Editing an antibody against a clostridial transposase

The target is an IS605 OrfB family transposase from Clostridia, possibly a single domain of it: MQTVTLRVKLLKPNKGKLEKMSRMLESYRQACAWFLEQAEILNTTSRTRLNRETYQRARDLFDLNRGTLQCAMLKVLSAKRSSLSQSAGAKRPAHLSLRKQFR

The starting antibody Fv, numbered sequentially along each chain, is: VH: QVQLKESGPGLVAPSQSLSITCTVSGFLISRDFINWVRQPPGKGLEWLGMIAYNERTKYNSALKSRLSISKDNSKSQVFLKMNSLHTDDTARYYCARDLTAYQDYWGQGTTLTVSS VL: DIQMTQSPASLSASVGETVTITCRASGNIRSAIAWYQQKQGKSPQLLVYYAQRLADGVPSRFSGSGSGTQYSLKINSLQPEDFGSYYCQHSYKTPFTFGGGTKLEIK

Predicted complex (target, then binder):
């Protein structure tokens, strides 16, 4: 997960570096929320399918490199798989819980 | 609760510049994308450009040299600027919120007439 | 850039009829297409997103379909309030171009 790497770099950064880190974290958060919506629309937990259907649009929309976008996809799909497993016997939609997690 | 409202000069002479302001409420432009779209009288919709939450911009290829989109997060305002106006730029101009690449909320639009 | 060719440009139909509007993209847009309705003097309103999903509050007589480069909007059992213009738009990559529009007139 990309957020762990960013924490290692935060020892006494100047104001310019802190602002850049904050913008990157927000971009990553927005990408995760966006990939969740795409995965829900496609009704998939397959990384191959999600990547094929969404990667080009994500590159166009987000100022994030390929590795960071791939991490966002994996994070979302992992959470979606876990949420579906937990909600198999529940009456509440897994979708609402996932949206809260990524917003 | 989500609202967008465009305001502009209404009438402008050719060769001058246009500035239209989109004022939003009910959401944060620091977290969402805003698109600009125009519609000449009796014609279809034309995408002009967008500004992202982080101020990254994308423009219609044919208009890129004359077009500039910017924003002020603290005022909840997005700005469309266009230089070197022609009579063909006469249109209704809209701003719209982009949720996951679709415009789910639109302003009412403001009319620009370019006339000598 | 990806261009959207929308047809027909105009269409007349009676209440109760079923109509279909089509859009052809110049490249594969992987279902990244939305449909909008615009009534005279009003702003466009989202009807369908991601080719087949209805926006909130849109009647079920509207449906979207298609894949790859060819997409359709279908209106079953046409109602008087369906009069207006319809536009497709892709969102595969910028610029997010619109189709030319379809003016739907009720006989």
């Amino acid at each position: 997960m990309q957020t762990v790497t960013l924490r290692v770099k935060l020892l006494k950064p100047n104001k310019g570096k802190l602002e850049k880190m904050s913008r990157m974290l927000e971009s990553y958060r927005q990408a995760c929320a966006w990939f969740l919506e795409q995965a829900e629309i496609l009704n998939t937990t397959s990384r191959t399918r999600l990547n094929r259907e969404t990667y080009q649009r994500a590159r166009d929309l987000f100022d994030l490199n390929r590795g960071t976008l791939q991490c966002a996809m994996l994070k979302v799909l992992s959470a979606k798989r876990s949420s579906l497993s937990q909600s198999a016997g529940a009456k509440r939609p897994a979708h609402l819980s996932l949206r809260k997690q990524f917003r | 609760q989500v609202q967008l409202k465009e305001s502009g000069p209404g009438l402008v002479a050719p060769s001058q510049s246009l500035s239209i302001t989109c004022t939003v409420s009910g959401f944060l432009i620091s977290r969402d994308f805003i698109n600009w779209v125009r519609q000449p009288p009796g014609k279809g919709l034309e995408w002009l450009g967008m500004i992202a939450y982080n101020e990254r911009t994308k423009y219609n290829s044919a208009l890129k040299s004359r077009l500039s989109i910017s924003k002020d997060n603290s005022k909840s305002q997005v700005f469309l600027k266009m230089n070197s106006l022609h009579t063909d730029d006469t249109a209704r101009y809209y701003c719209a919120r982009d949720l996951t690449a679709y415009q789910d909320y639109w302003g009412q639009g403001t009319t620009l007439t370019v006339s000598s | 850039d990806i261009q959207m060719t929308q047809s027909p440009a105009s269409l007349s139909a009676s209440v109760g009829e079923t109509v279909t509007i089509t859009c052809r993209a110049s490249g594969n847009i992987r279902s990244a297409i939305a449909w909008y309705q615009q009534k005279q003097g009003k702003s466009p309103q989202l009807l369908v997103y991601y080719a087949q999903r209805l926006a909130d509050g849109v009647p079920s007589r509207f449906s979207g379909s298609g894949s790859g480069t060819q997409y359709s909007l279908k209106i079953n059992s046409l109602q008087p309030e369906d009069f207006g213009s319809y536009y497709c738009q892709h969102s595969y990559k910028t610029p997010f171009t619109f189709g030319g529009g379809t003016k739907l007139e009720i006989k």

All structures here are computational predictions, and every gain, loss or tie in binding is likewise computed rather than measured.

The first mutant is light Y49A, which removes a framework tyrosine resting against target I41. It scores level with the starting antibody, which remains the working design. The alanine makes no steady contact, while light R53 gains a salt bridge to target E37. The ring appears dispensable, perhaps because other light residues also cover target I41.

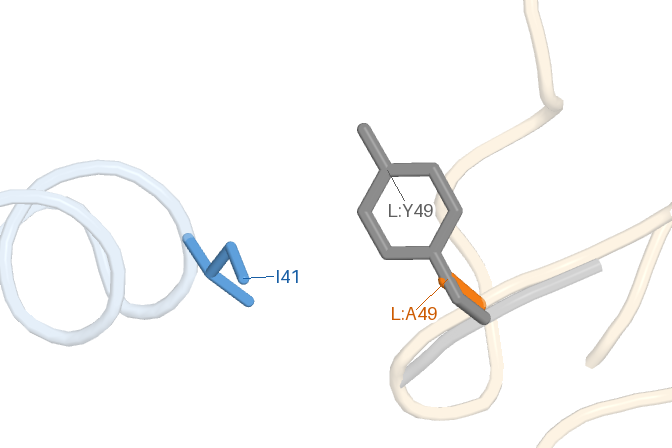
Light Y49A beside target I41, with the old side chain in gray, the new one in orange and the target's residues in blue. Dashes in these pictures mark polar contacts in a single prediction; some don't hold up in repeat predictions, and the text doesn't count them.

Heavy R56K changes a CDR-H2 arginine that hydrogen bonds to the backbone of target D60 and F62. The calculation has no preference, so arginine stays. Lysine instead lies against target D63 and forms a salt bridge with it, plausibly trading one polar interaction for another of similar worth.

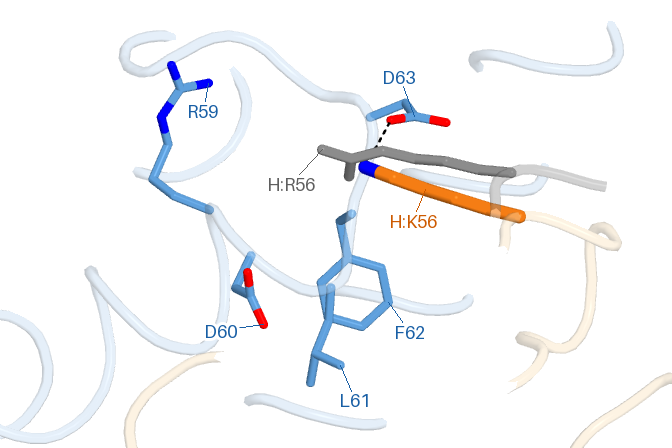
Heavy R56K with target D60, F62 and D63.

In the same loop, heavy Y53 hydrogen bonds to target S27 and presses against target S27, Q30 and F62. The edit Y53F takes away its hydroxyl. Predicted binding is unchanged, and the edit is not kept. Phenylalanine loses the hydrogen bond but retains the packing and adds target E26, suggesting that the hydroxyl contributes little overall.

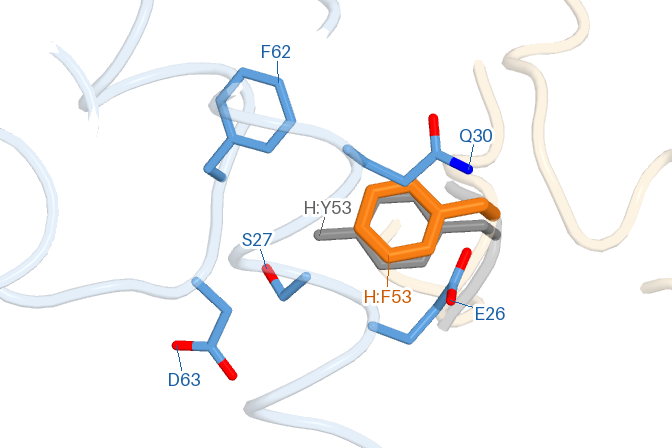
Heavy Y53F with target E26, S27, Q30 and F62.

Heavy R56Y puts an aromatic ring in place of the arginine that reaches the target backbone at D60 and F62. This mutant ties with the working design and is set aside. The tyrosine lies along target L61, F62 and D63. Heavy Y53 gains a hydrogen bond to the backbone of target S27, and heavy R31 loses its own to target Q30. Positive charge seems optional at heavy 56.

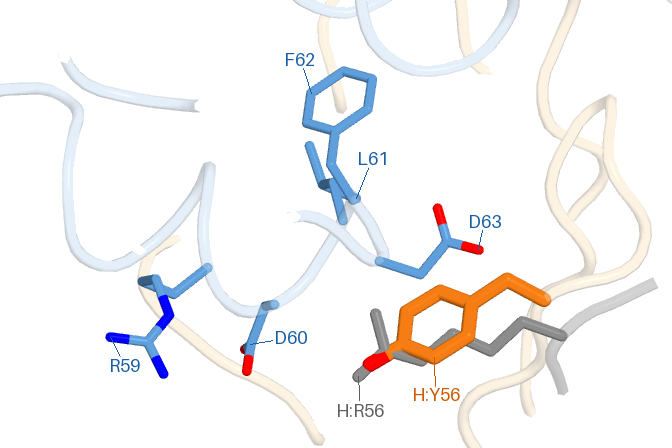
Heavy R56Y with target D60, L61, F62 and D63.

Light Y50, in CDR-L2, sits against the hydrophobic target residues I41 and L42, and Y50R replaces it with arginine. The edit is computed to be strongly unfavorable and is dropped. The model cannot place the mutant reliably, so there are no new contacts to read. A flexible, charged side chain is probably a poor substitute for a flat ring on this nonpolar patch.

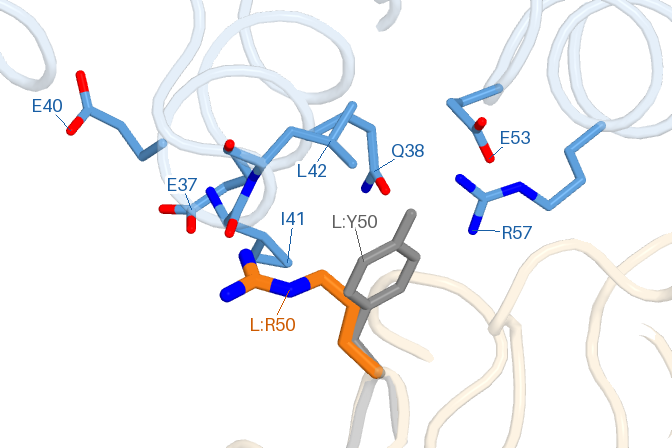
Light Y50R, laid onto the earlier design's pose, with target I41, L42 and their neighbors.

Heavy Y53L exchanges the tyrosine touching target S27, Q30 and F62 for an aliphatic side chain. It scores about the same as the working design, which keeps tyrosine. Leucine still meets target S27 and Q30 but not F62, and heavy R56 loses its bond to that residue's backbone. With phenylalanine also tolerated, hydrophobic bulk may be enough here.

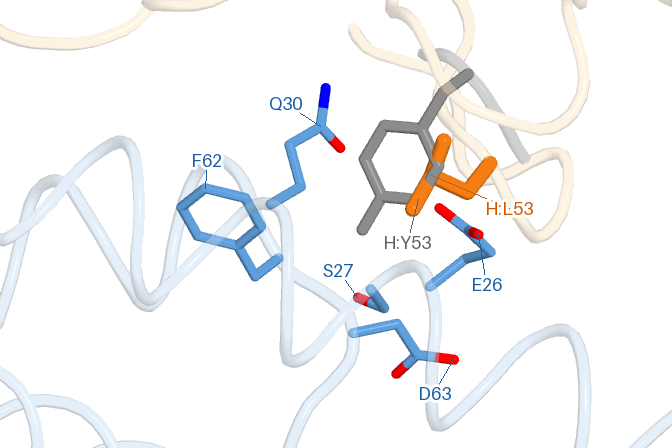
Heavy Y53L with target S27, Q30 and F62.

Light A32V enlarges a CDR-L1 alanine that touches target R57. The edit is computed to be neutral and is not carried forward. Valine touches the same arginine, so there seems to be room for a slightly larger nonpolar group, but no reward for it.

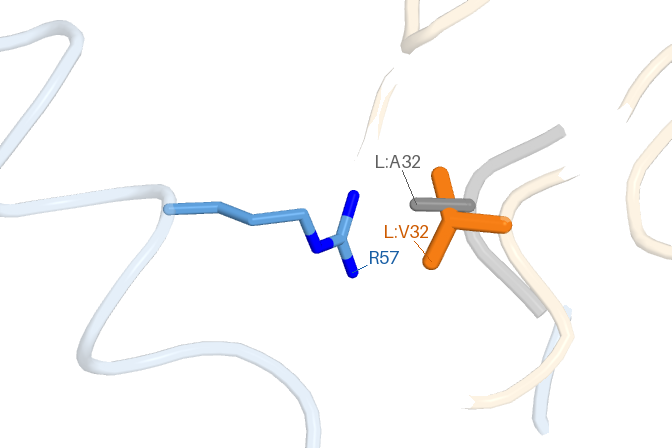
Light A32V with target R57.

Heavy R56T shortens the side chain that bonds to the backbone of target D60 and F62. Again the calculation sees little difference, and the working design stands. Threonine makes no lasting contact with the target. Since lysine, tyrosine and threonine all match arginine, the contacts at this position probably add little, however convincing they look.

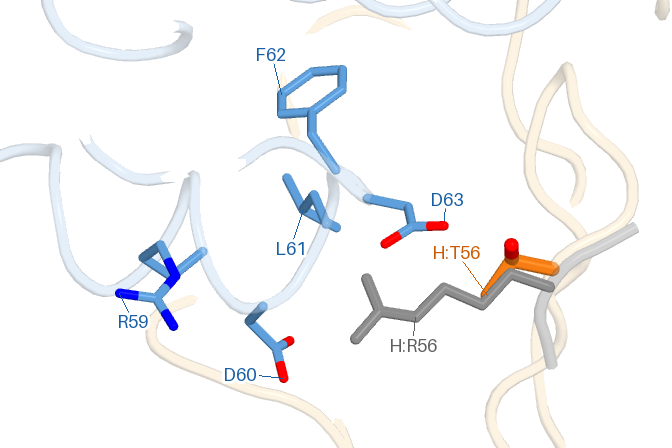
Heavy R56T with target D60, F62 and D63.

The next mutant is heavy T57A + light R53I. The heavy threonine has no steady target contact, while the light arginine lies on target I41 and hydrogen bonds to the backbone of target E40. The pair is expected to bind about as well as the working design, and neither edit is kept. The alanine stays clear of the target, and the isoleucine preserves the packing without the hydrogen bond. Heavy R56 gives up its bond to target F62 and gains a salt bridge to target D63. Opposing effects could be hidden in this tie.

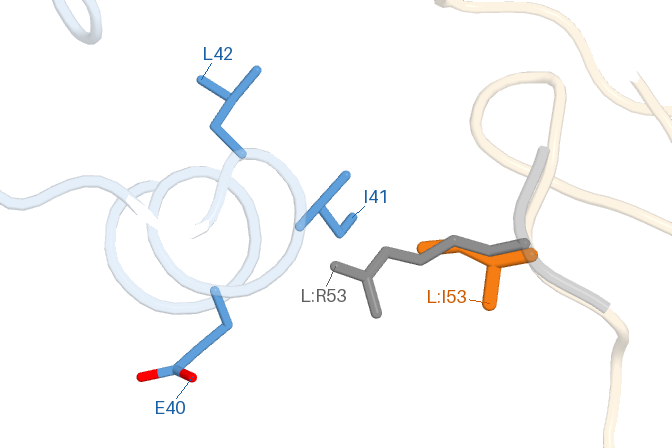
Light R53I with target E40, I41 and L42.

Light R30, in CDR-L1, lies against target R52 and E53 and forms a salt bridge with the glutamate. R30E reverses its charge. The mutant scores far below the working design and is discarded. No dependable pose emerges, but a likely explanation is that attraction to target E53 has become repulsion, and target R52 does not compensate.

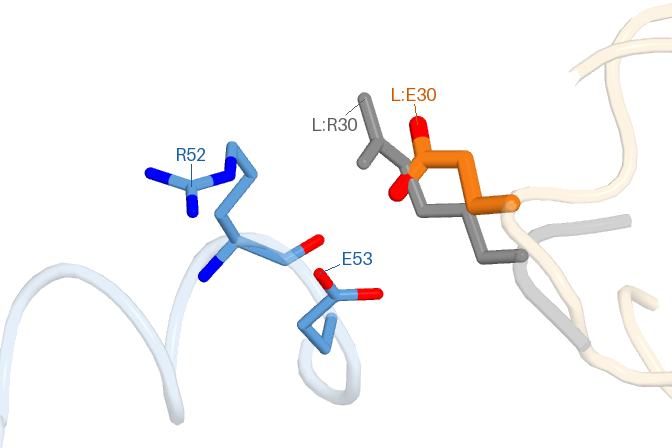
Light R30E with target R52 and E53.

Light Y50W offers target I41 and L42 a larger ring than the tyrosine now covering them. The calculation disfavors it, though less severely than arginine, and tyrosine stays. The mutant's placement is uncertain. Taken together, the two edits suggest that this site depends on shape as well as aromatic character.

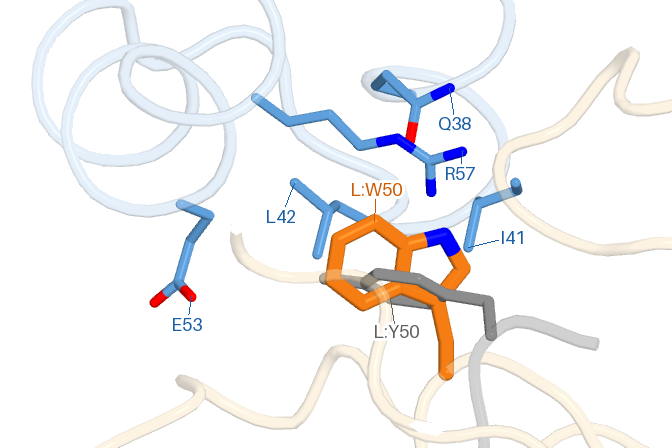
Light Y50W with target I41, L42 and their neighbors.

Heavy R31, in CDR-H1, hydrogen bonds through its backbone to target Q30 and sits near the like charge of target R29. R31D makes it acidic. The mutant is expected to be a weaker binder and is not kept. It has no trustworthy pose, and the old contacts do not explain the loss, since removing a repulsion would be expected to help.

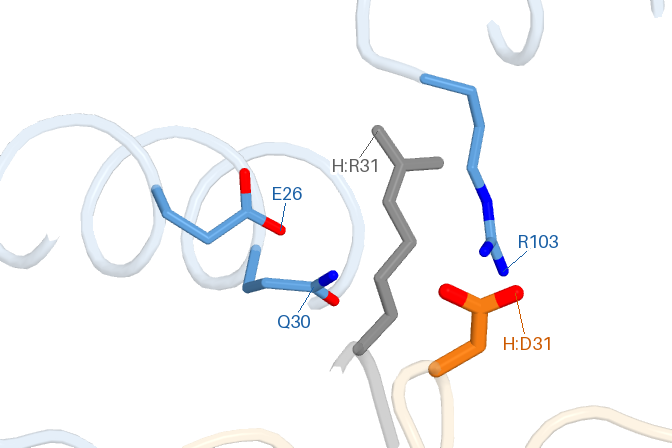
Heavy R31D with target E26, Q30 and R103.

Light A32D places a carboxylate where alanine touches target R57. This is computed to be highly unfavorable, and alanine remains. The model finds no convincing placement. Because valine is tolerated, charge is a likelier cause than size: stripping water from an aspartate in a close contact can cost more than a nearby arginine repays.

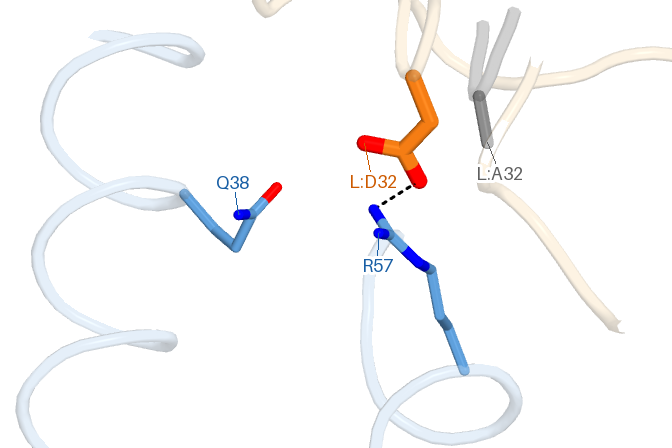
Light A32D with target Q38 and R57.

Heavy A101N alters a CDR-H3 alanine that only grazes target W34. The calculation favors it, and this mutant becomes the working design. Asparagine packs against the tryptophan and hydrogen bonds to it. Meanwhile light R30 gains a bond to the backbone of target R52 and loses its packing against target E53. The gain probably comes from reaching an underused surface with a side chain that can pair with the indole NH.

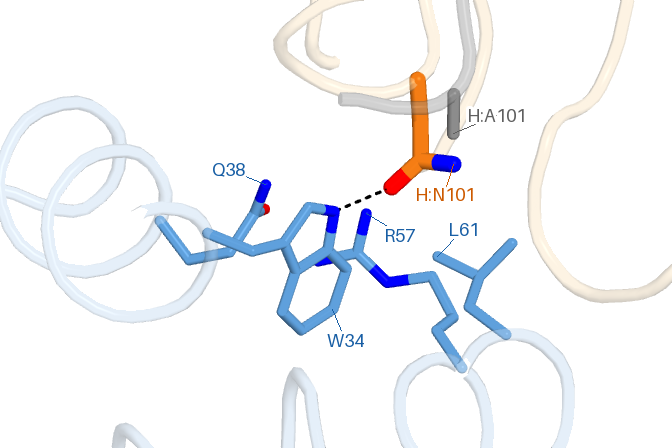
Heavy A101N with target W34, Q38, R57 and L61.

On that background comes heavy S30T + A52L. The serine, in CDR-H1, brushes target E26 and Q30, and the alanine, in CDR-H2, has no steady contact. The mutant scores above the working design, and both edits are carried forward. Heavy T30 makes a backbone hydrogen bond to target Q30. Heavy L52 settles against target L61 as heavy F33 and M50 lose contact with it, and light T94 no longer packs against target D60. A better hydrophobic fit at target L61 is plausible, but neither edit is tested alone, so the credit cannot be divided.

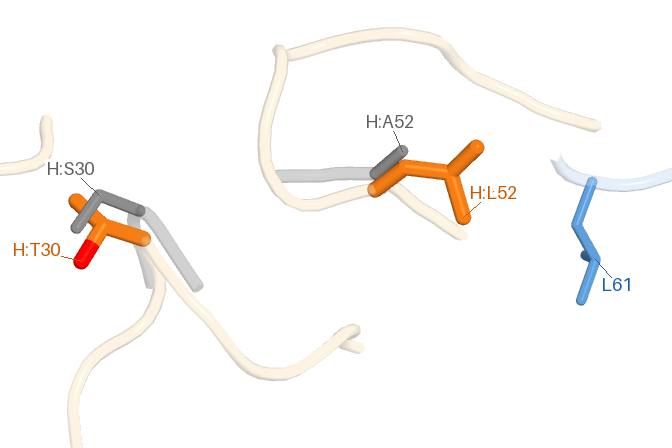
Heavy S30T + A52L with target L61.

Light T94, in CDR-L3, hydrogen bonds to target D60 through both its backbone and its side chain. T94V keeps the shape but swaps the hydroxyl for a methyl. The mutant scores below the working design, so threonine stays. Valine hardly reaches the aspartate, and both bonds disappear. Heavy F33 regains target L61 and heavy R56 forms a salt bridge with target D63, but these apparently cannot make up for the lost polar pairing.

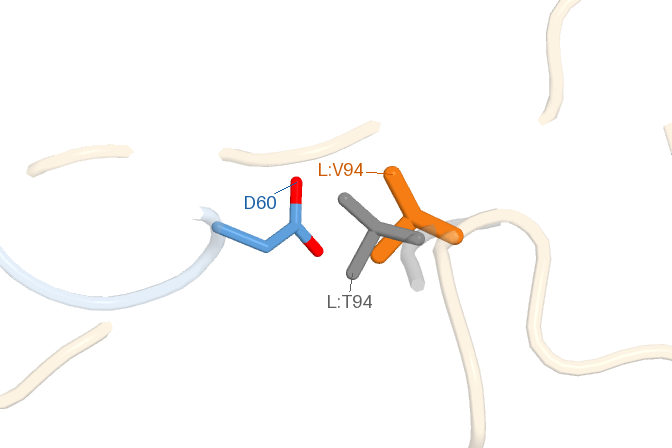
Light T94V with target D60.

Heavy R31D is now made in the working design carrying heavy A101N + S30T + A52L, where the arginine lies against target R103. This time the edit is computed to be favorable, and it is kept. The aspartate only skims target R29 and Q30, while heavy T100 gains a backbone hydrogen bond to target Q38. Relief of repulsion from target arginines may contribute, but the contacts do not explain why the same edit loses earlier. Its value evidently depends on the other edits, two of which lie close by.

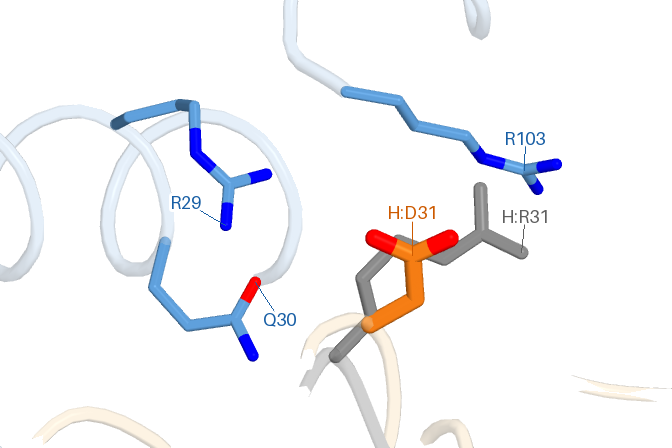
Heavy R31D with target R29, Q30 and R103.

The best design overall carries heavy S30T + R31D + A52L + A101N with the original light chain. It is expected to be a much stronger binder than the starting antibody, although its modelled interface is only moderately confident. Its sequence is: VH: QVQLKESGPGLVAPSQSLSITCTVSGFLITDDFINWVRQPPGKGLEWLGMILYNERTKYNSALKSRLSISKDNSKSQVFLKMNSLHTDDTARYYCARDLTNYQDYWGQGTTLTVSS VL: DIQMTQSPASLSASVGETVTITCRASGNIRSAIAWYQQKQGKSPQLLVYYAQRLADGVPSRFSGSGSGTQYSLKINSLQPEDFGSYYCQHSYKTPFTFGGGTKLEIK

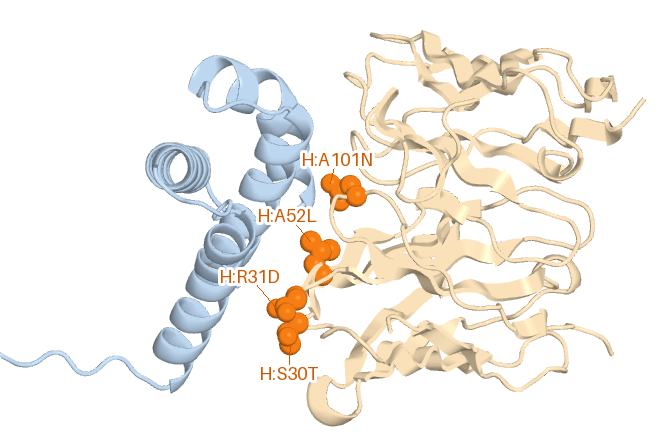
The whole final complex, with the target in pale blue, the antibody in pale orange and the side chains that differ from the start as orange spheres.

Against this largely helical site, the predictions favor keeping the light chain's key contacts: tyrosine at light 50 over target I41 and L42, a positive side chain at light 30 for target E53, a small nonpolar one at light 32 against target R57, and a hydroxyl at light 94 for target D60. They disfavor acids at light 30 and 32, arginine or tryptophan at light 50, and valine at light 94.

On the heavy chain, the predictions favor asparagine at 101 to hydrogen bond with target W34, and threonine at 30 together with leucine at 52, the latter facing target L61. Aspartate at heavy 31 is favored only in the design that already has those edits. Heavy 53 accepts aromatic or aliphatic bulk, while heavy 56 and light 49 can lose their contacts at little computed cost.